Side-chain substitutions in a minibinder against a TetR-type protein

The site on this target, an HTH tetR-type domain-containing protein from Pseudomonadota, poses a problem of mixed chemistry. A helical stretch from E129 to E144 and the neighbouring segments A76–V80 and S152–N155 intersperse acidic and other polar groups with small hydrophobic patches. A binder has to cover this surface while compensating the polar groups it removes from water. All structures and effects described here are computed by structure prediction, and no binding has been measured.

Target sequence: MTESTSPRSVGRPRKEDTTPNVLDVVRKLVRERGYEAVSVNLVASEAGVAKQTLYRRWPGKAEIVLDAFLESASKADGLVYTGLEATLTKYLRGLFRHLEADGPAIRNLIASAQADADFLERFTNRFVEPRAGHLRAILHSALEAGDLPPHSDLNVLTDMVHGAFWYRLLTGKALDSAYAAALAKQVSVAVTA

Starting binder sequence: MEKLSEEFFEELIEKAKKAESKEEVEKYYKISKELHKESNGEDSYASYALGRVYGKLQDIEKK

This is the structural model for those sequences.
Amino acid sequence: MTESTSPRSVGRPRKEDTTPNVLDVVRKLVRERGYEAVSVNLVASEAGVAKQTLYRRWPGKAEIVLDAFLESASKADGLVYTGLEATLTKYLRGLFRHLEADGPAIRNLIASAQADADFLERFTNRFVEPRAGHLRAILHSALEAGDLPPHSDLNVLTDMVHGAFWYRLLTGKALDSAYAAALAKQVSVAVTA
Amino acid sequence: MEKLSEEFFEELIEKAKKAESKEEVEKYYKISKELHKESNGEDSYASYALGRVYGKLQDIEKK
């Protein structure tokens, strides 16, 4: 069977689409054993599929792992702007809760990406840039409301705010609700001084 | 409120990314800003598009 979903028809069995099962297995394996312990053979064995089935859809384990974690990263609800500190706090709490669940896996993915420029580009475009865009929109709302100095560089501010959580993620420090609020408060104080 | 597709916003972002003039990026910024405002920030794709386009605008303004 092909890797894509097919339309169901009367009298035809459901297409044997193993993609959701494979991705669930990969998330579990990466969380439990780390990225380097995972192989295409292990994924095939644990998912109960032939290795050829996996290679038909994915060129290697890195691409399977990226797809397994993409949805957890991609579709944050928008936030209504209610002031810089309050809105940043809500954003960061949501982000940190999400990252705390998958932090070790994402850290391992970052390591893999350093050796593979194409994978780094895909990781950046599918994991990093959506979050940067959402934060930048919050900061833009702050500019419109007069809660940031005119001419604030939102690209740099986005890097500063996200840099703080990347630093803690990469160094294994906590990304909890209290730190999210503290970071939002400190950013708000620093830009309004 | 009309609902625009994910594909529409992704195309808007790509046009802004490829734009080479400040004037052209400003056109896409005005569109994304209005759509974000109409949703009151609640449409995550509109917010995402605004953030990406405005980031491009600030980058091109530095040149």

The 63-residue binder meets the site with helix 2, helix 3 and the loop between them. Each variant is built on, and compared with, the current lead, initially the starting design. Substitutions always refer to the binder.

Y48→F removes the hydroxyl from a helix 3 tyrosine that rests against target P130. In this binder, the change is predicted to reduce binding. The phenylalanine touches target E129, P130 and H134, so the wider contact does not explain the loss. A ring without its hydroxyl may be a poorer neighbour for these partly polar surroundings. Y48 is retained.

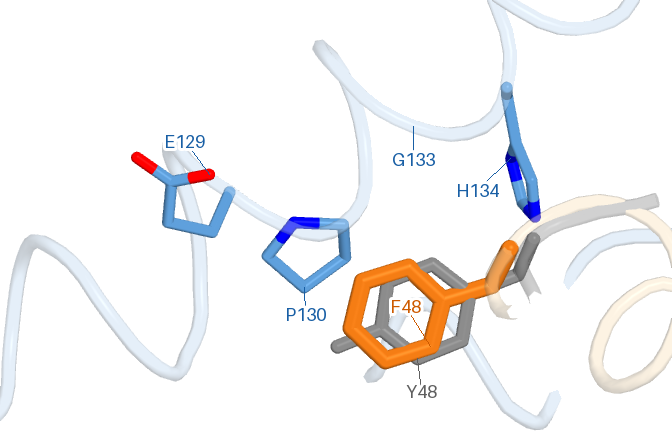
Y48→F beside target E129, P130, G133 and H134, with the old side chain in gray, the new one in orange and target residues in blue. Throughout, dashed lines are the polar contacts of just the one model drawn; the text follows the consensus of the predictions, so the two can differ.

Q58→E alters a helix 3 glutamine that lies against target D153 and L154 and hydrogen-bonds to the backbone of S152 and L154. The predicted effect is enhanced binding. The glutamate hydrogen-bonds to the backbone of target L154 and to both backbone and side chain of N155, while packing along D153–N155. A carboxylate is a good acceptor for amide NH groups, which plausibly outweighs the like charge of nearby D153. Binder Y54 also trades contact with target L143 for R136. This variant becomes the current lead.

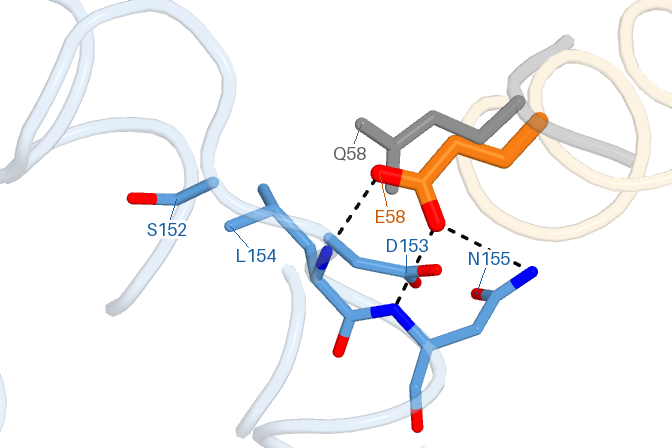
Q58→E with target S152, D153, L154 and N155.

E58→Y puts an aromatic ring in place of that glutamate and its hydrogen bonds to target L154 and N155. For this variant, predicted binding deteriorates sharply, and no reliable complex emerges. Tyrosine probably cannot reproduce the compact hydrogen-bonding arrangement available to glutamine or glutamate. E58 stays.

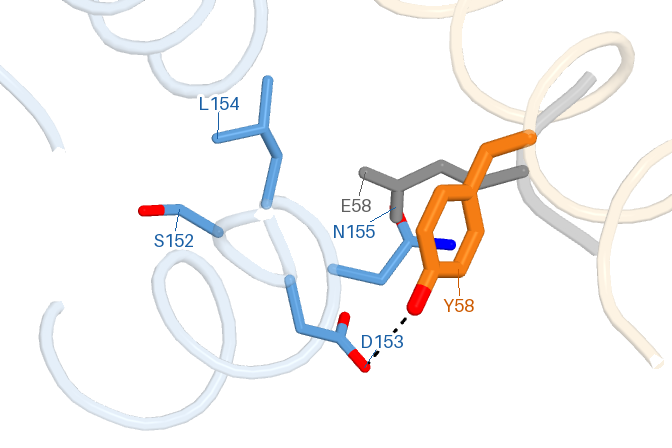
E58→Y with target S152, D153, L154 and N155.

Y48→L replaces the tyrosine, which in the current lead touches target P130 and H134, with an aliphatic residue. The substitution is expected to boost binding. Leucine keeps those contacts and adds target G133. Elsewhere, binder S44 gains contact with target D77 and binder Y54 loses R136. Given the phenylalanine result, a smaller, non-aromatic side chain seems to fit this part of the target helix better than added hydrophobicity alone. L48 is carried forward with E58.

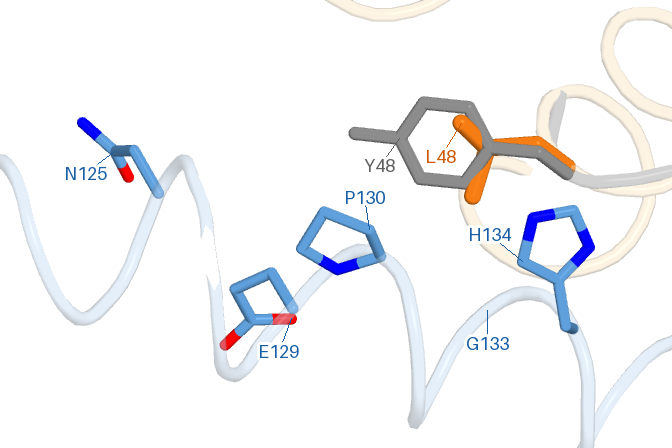
Y48→L with target N125, E129, P130, G133 and H134.

L50→V shortens a helix 3 leucine that packs against target H140. The prediction is a large loss of binding, with no dependable placement of the binder. Valine has less reach and, being β-branched, is less suited to a helix, and either could weaken the contact with H140. The current lead keeps L50.

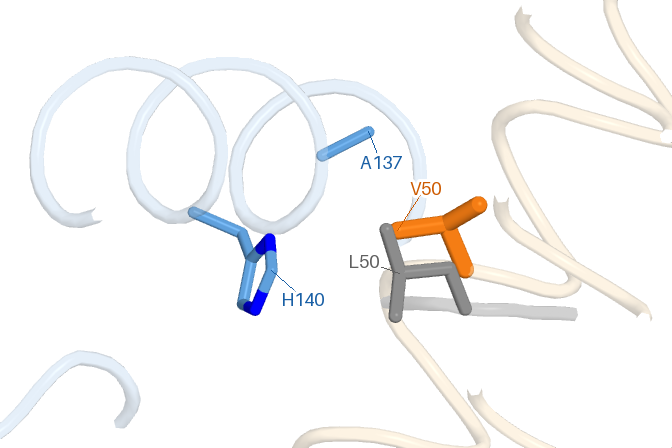
L50→V with target A137 and H140.

G51→N adds a side chain to a helix 3 glycine whose backbone hydrogen-bonds to target R136. Modelled binding falls steeply, and the binder finds no convincing position. The two helices probably approach too closely here to admit an asparagine. G51 is kept.

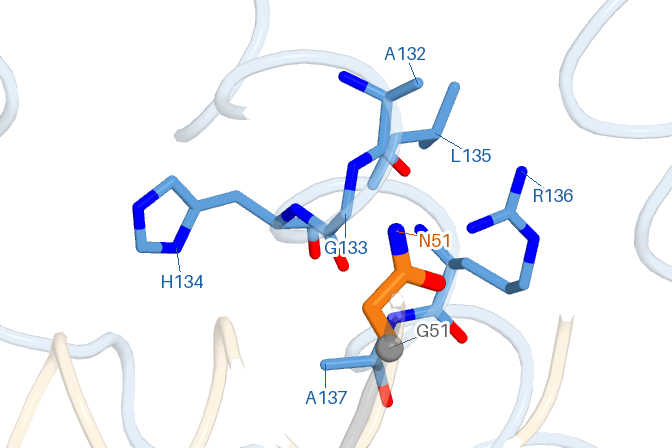
G51→N, overlaid on the earlier pose, with target A132 through A137.

N40→Y enlarges a loop residue that only grazes target V80. In this binder, it is predicted to reduce binding severely, leaving the complex poorly defined. So marginal a contact does not account for the result. Asparagine tolerates unusual backbone angles and may be needed to shape the loop. The substitution is dropped.

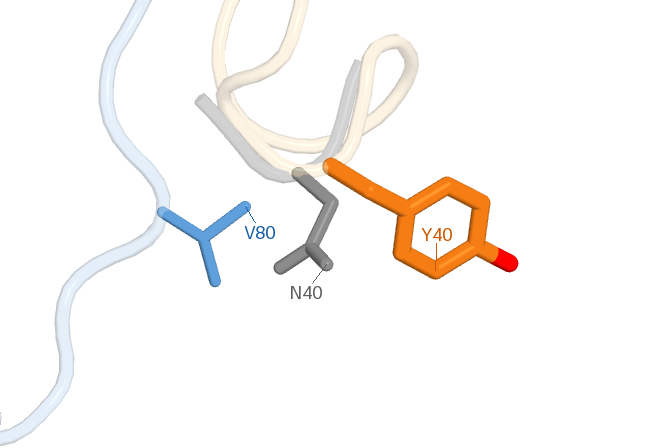
N40→Y, overlaid on the earlier pose, with target V80.

K33→Y replaces a helix 2 lysine that lies against target H140 and forms a salt bridge with E144. The computed effect is a major loss of binding, without a trustworthy pose. Tyrosine cannot supply the positive charge that complements E144, and its rigid ring may also fit poorly beside H140. K33 remains.

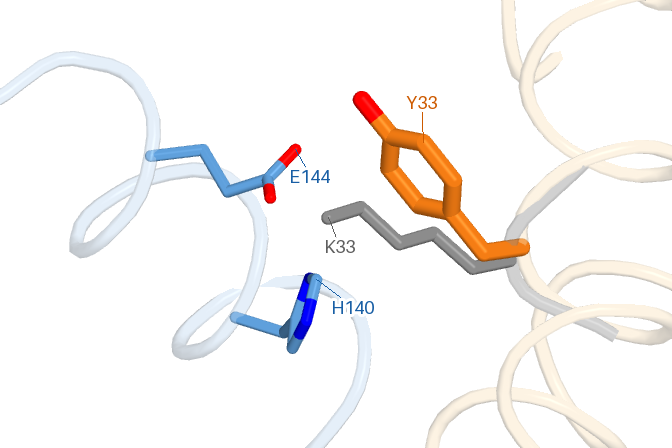
K33→Y, overlaid on the earlier pose, with target H140 and E144.

S47→L + Y54→A changes two helix 3 residues. The serine lightly brushes target G133, H134 and A137, and the tyrosine packs against H140 and L154. For this pair, predicted binding deteriorates greatly, and the binder cannot be placed with confidence. Leucine may crowd a close approach while alanine removes a broad packing surface, but the two effects cannot be separated. Neither is adopted.

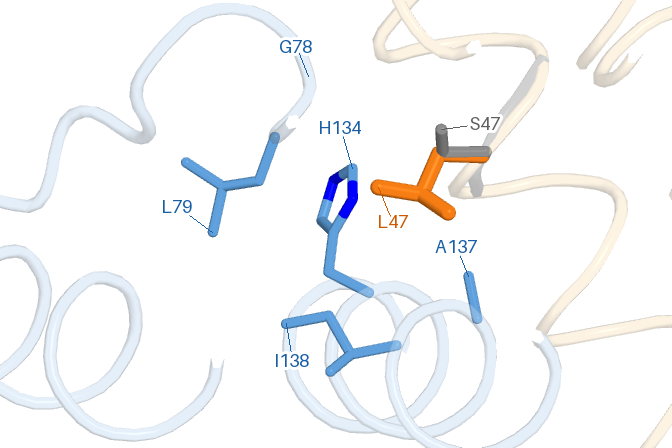
S47→L, overlaid on the earlier pose, with target G78, L79, H134, A137 and I138.

Y54→Q + G55→W exchanges the ring on target H140 and L154 for an amide and enlarges the adjacent glycine, whose backbone hydrogen-bonds to target N155. Together they are expected to weaken binding drastically, and no credible complex forms. Lost aromatic packing, crowding by tryptophan or both could be responsible. The current lead is unchanged.

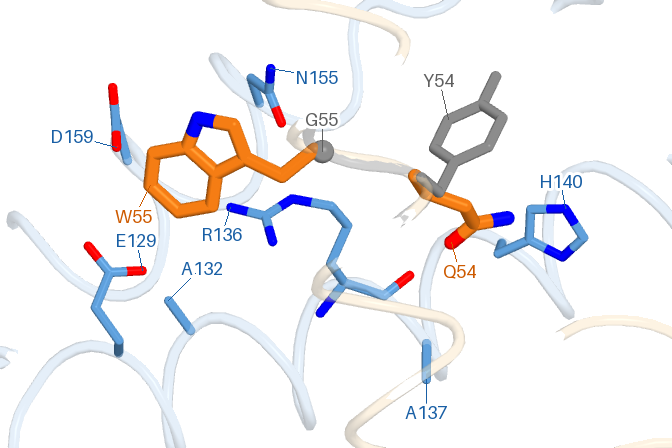
Y54→Q + G55→W, overlaid on the earlier pose, with target residues including R136, H140, N155 and D159.

S44→I + L48→Q alters the early part of helix 3, where the serine touches target D77 and the leucine touches P130, G133 and H134. The prediction is stronger binding. Isoleucine spans target D77, G78 and H134, while glutamine keeps P130 and H134 but gives up G133. Binder L50 gains target A137, and binder R52 loses G133. Isoleucine may fill space between the target loop and helix, with glutamine providing another flexible, non-aromatic residue at 48, although neither can be credited alone. Both join E58 in the current lead.

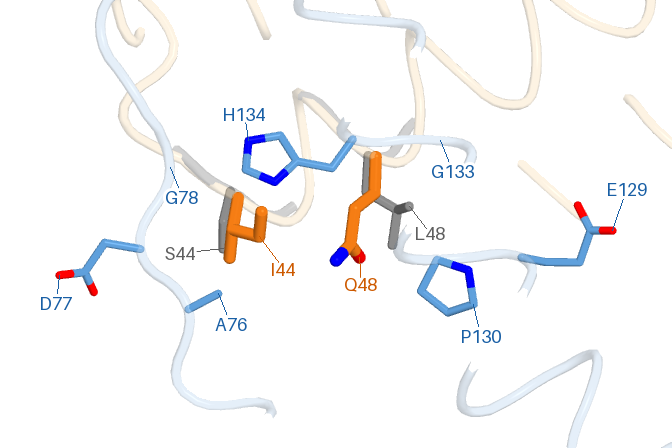
S44→I + L48→Q with target A76, D77, G78, E129, P130, G133 and H134.

G55→A + K62→E adds a methyl group to the glycine bonded to target N155 and reverses the charge of a helix 3 lysine paired with target D153. Modelled binding is much poorer. Alanine preserves the backbone hydrogen bond and touches target R136, but E62 makes no persistent target contact, and binder L50 loses A137. Replacing a salt bridge with a like charge is a plausible cause, though the methyl group may also push the helices apart. Both substitutions are discarded.

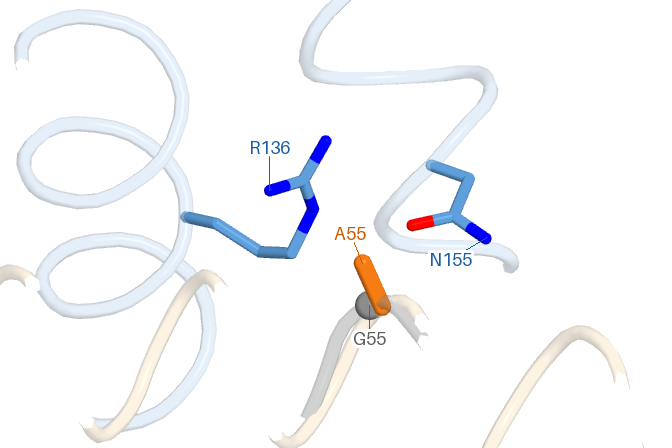
G55→A with target R136 and N155.

Y54→K changes only the tyrosine that covers target H140 and L154. In this binder, it is predicted to cause a large drop in binding, with no reliable pose. This isolates position 54 as sensitive. Lysine lacks the flat packing face and would probably bring a positive charge near target L154 and R136. Y54 is retained.

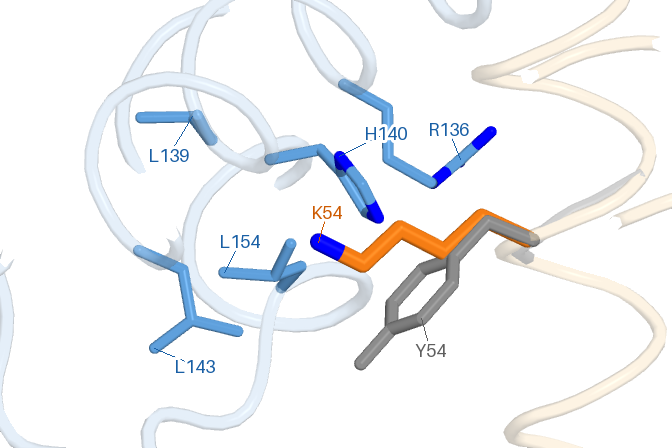
Y54→K, overlaid on the earlier pose, with target R136, L139, H140, L143 and L154.

Y54→M + K62→Y places a flexible hydrophobic chain at the contact with target H140 and L154 and a ring at the salt bridge with D153. The computed effect is a pronounced weakening of binding. Methionine touches target R136, H140 and L154, whereas Y62 only skims D153. Binder Y29 loses packing on target H140, binder G55 its hydrogen bond to N155, and binder E58 its packing on D153. This suggests a broader loosening, to which either substitution could contribute. Neither is kept.

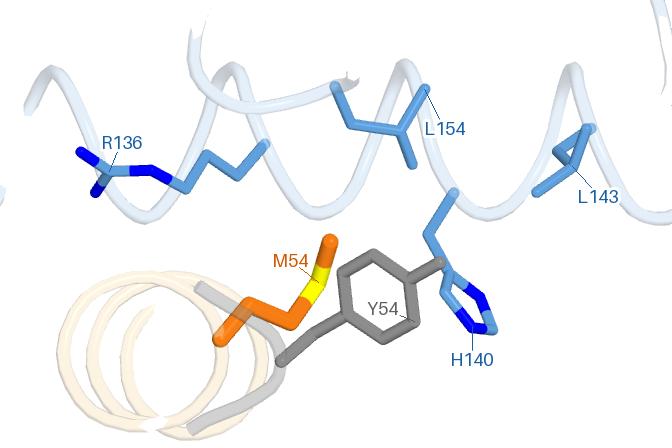
Y54→M with target R136, H140, L143 and L154.

G41→D + G55→D introduces carboxylates at two glycines. The backbone of loop residue G41 hydrogen-bonds to that of target L79, and the backbone of G55 to target N155. For this variant, predicted binding declines markedly, and the pose is unresolved. Either site may lack room for a side chain, and the added charge could compound the problem. Both glycines stay.

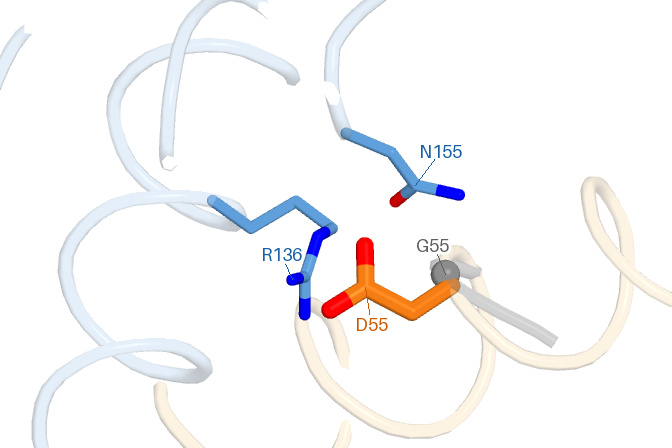
G55→D, overlaid on the earlier pose, with target R136 and N155.

G41→M + G55→Y puts large, uncharged residues at the same contacts with target L79 and N155. The pair is expected to impair binding heavily, again without a well-defined complex. Charge is therefore unlikely to be the whole explanation at these glycines. Crowding or altered loop geometry would fit both variants, although neither position is tested alone. The current lead stands.

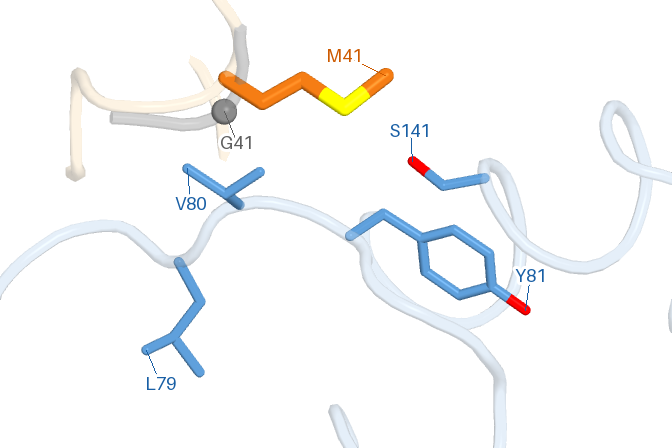
G41→M, overlaid on the earlier pose, with target L79, V80, Y81 and S141.

The best design overall carries S44→I + Y48→Q + Q58→E relative to the start. Its interface is modelled with confidence, and its predicted binding is far better than that of the starting design.

Final binder sequence: MEKLSEEFFEELIEKAKKAESKEEVEKYYKISKELHKESNGEDIYASQALGRVYGKLEDIEKK

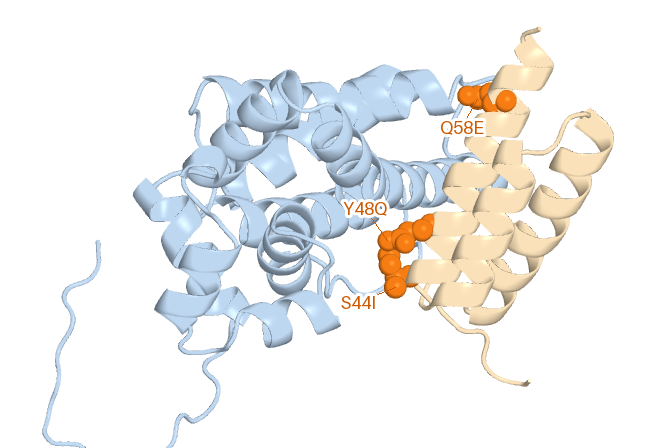
The final complex, with the target in pale blue, the binder in pale orange and the side chains that differ from the start as orange spheres.

For this target, the predictions favor a binder that surrounds target H140 with Y29, K33, L50 and Y54, keeping a full-length leucine at 50 and an aromatic ring at 54 that also covers target L154. They favor glutamate at 58 to accept hydrogen bonds from target L154 and N155, and lysines at 33 and 62 opposite target E144 and D153, though the evidence at 62 comes only from paired changes. Near target D77–G78 and P130–H134, the preferred combination is isoleucine at 44 with a flexible, non-aromatic residue at 48. Glycine is favored at 51 against target R136 and, less conclusively, at 41 and 55, where the binder backbone also makes the hydrogen bonds. The changes to avoid are added bulk at these glycines, tyrosine at 33, 40 or 58, phenylalanine at 48, shortening of L50, and loss of the ring at 54.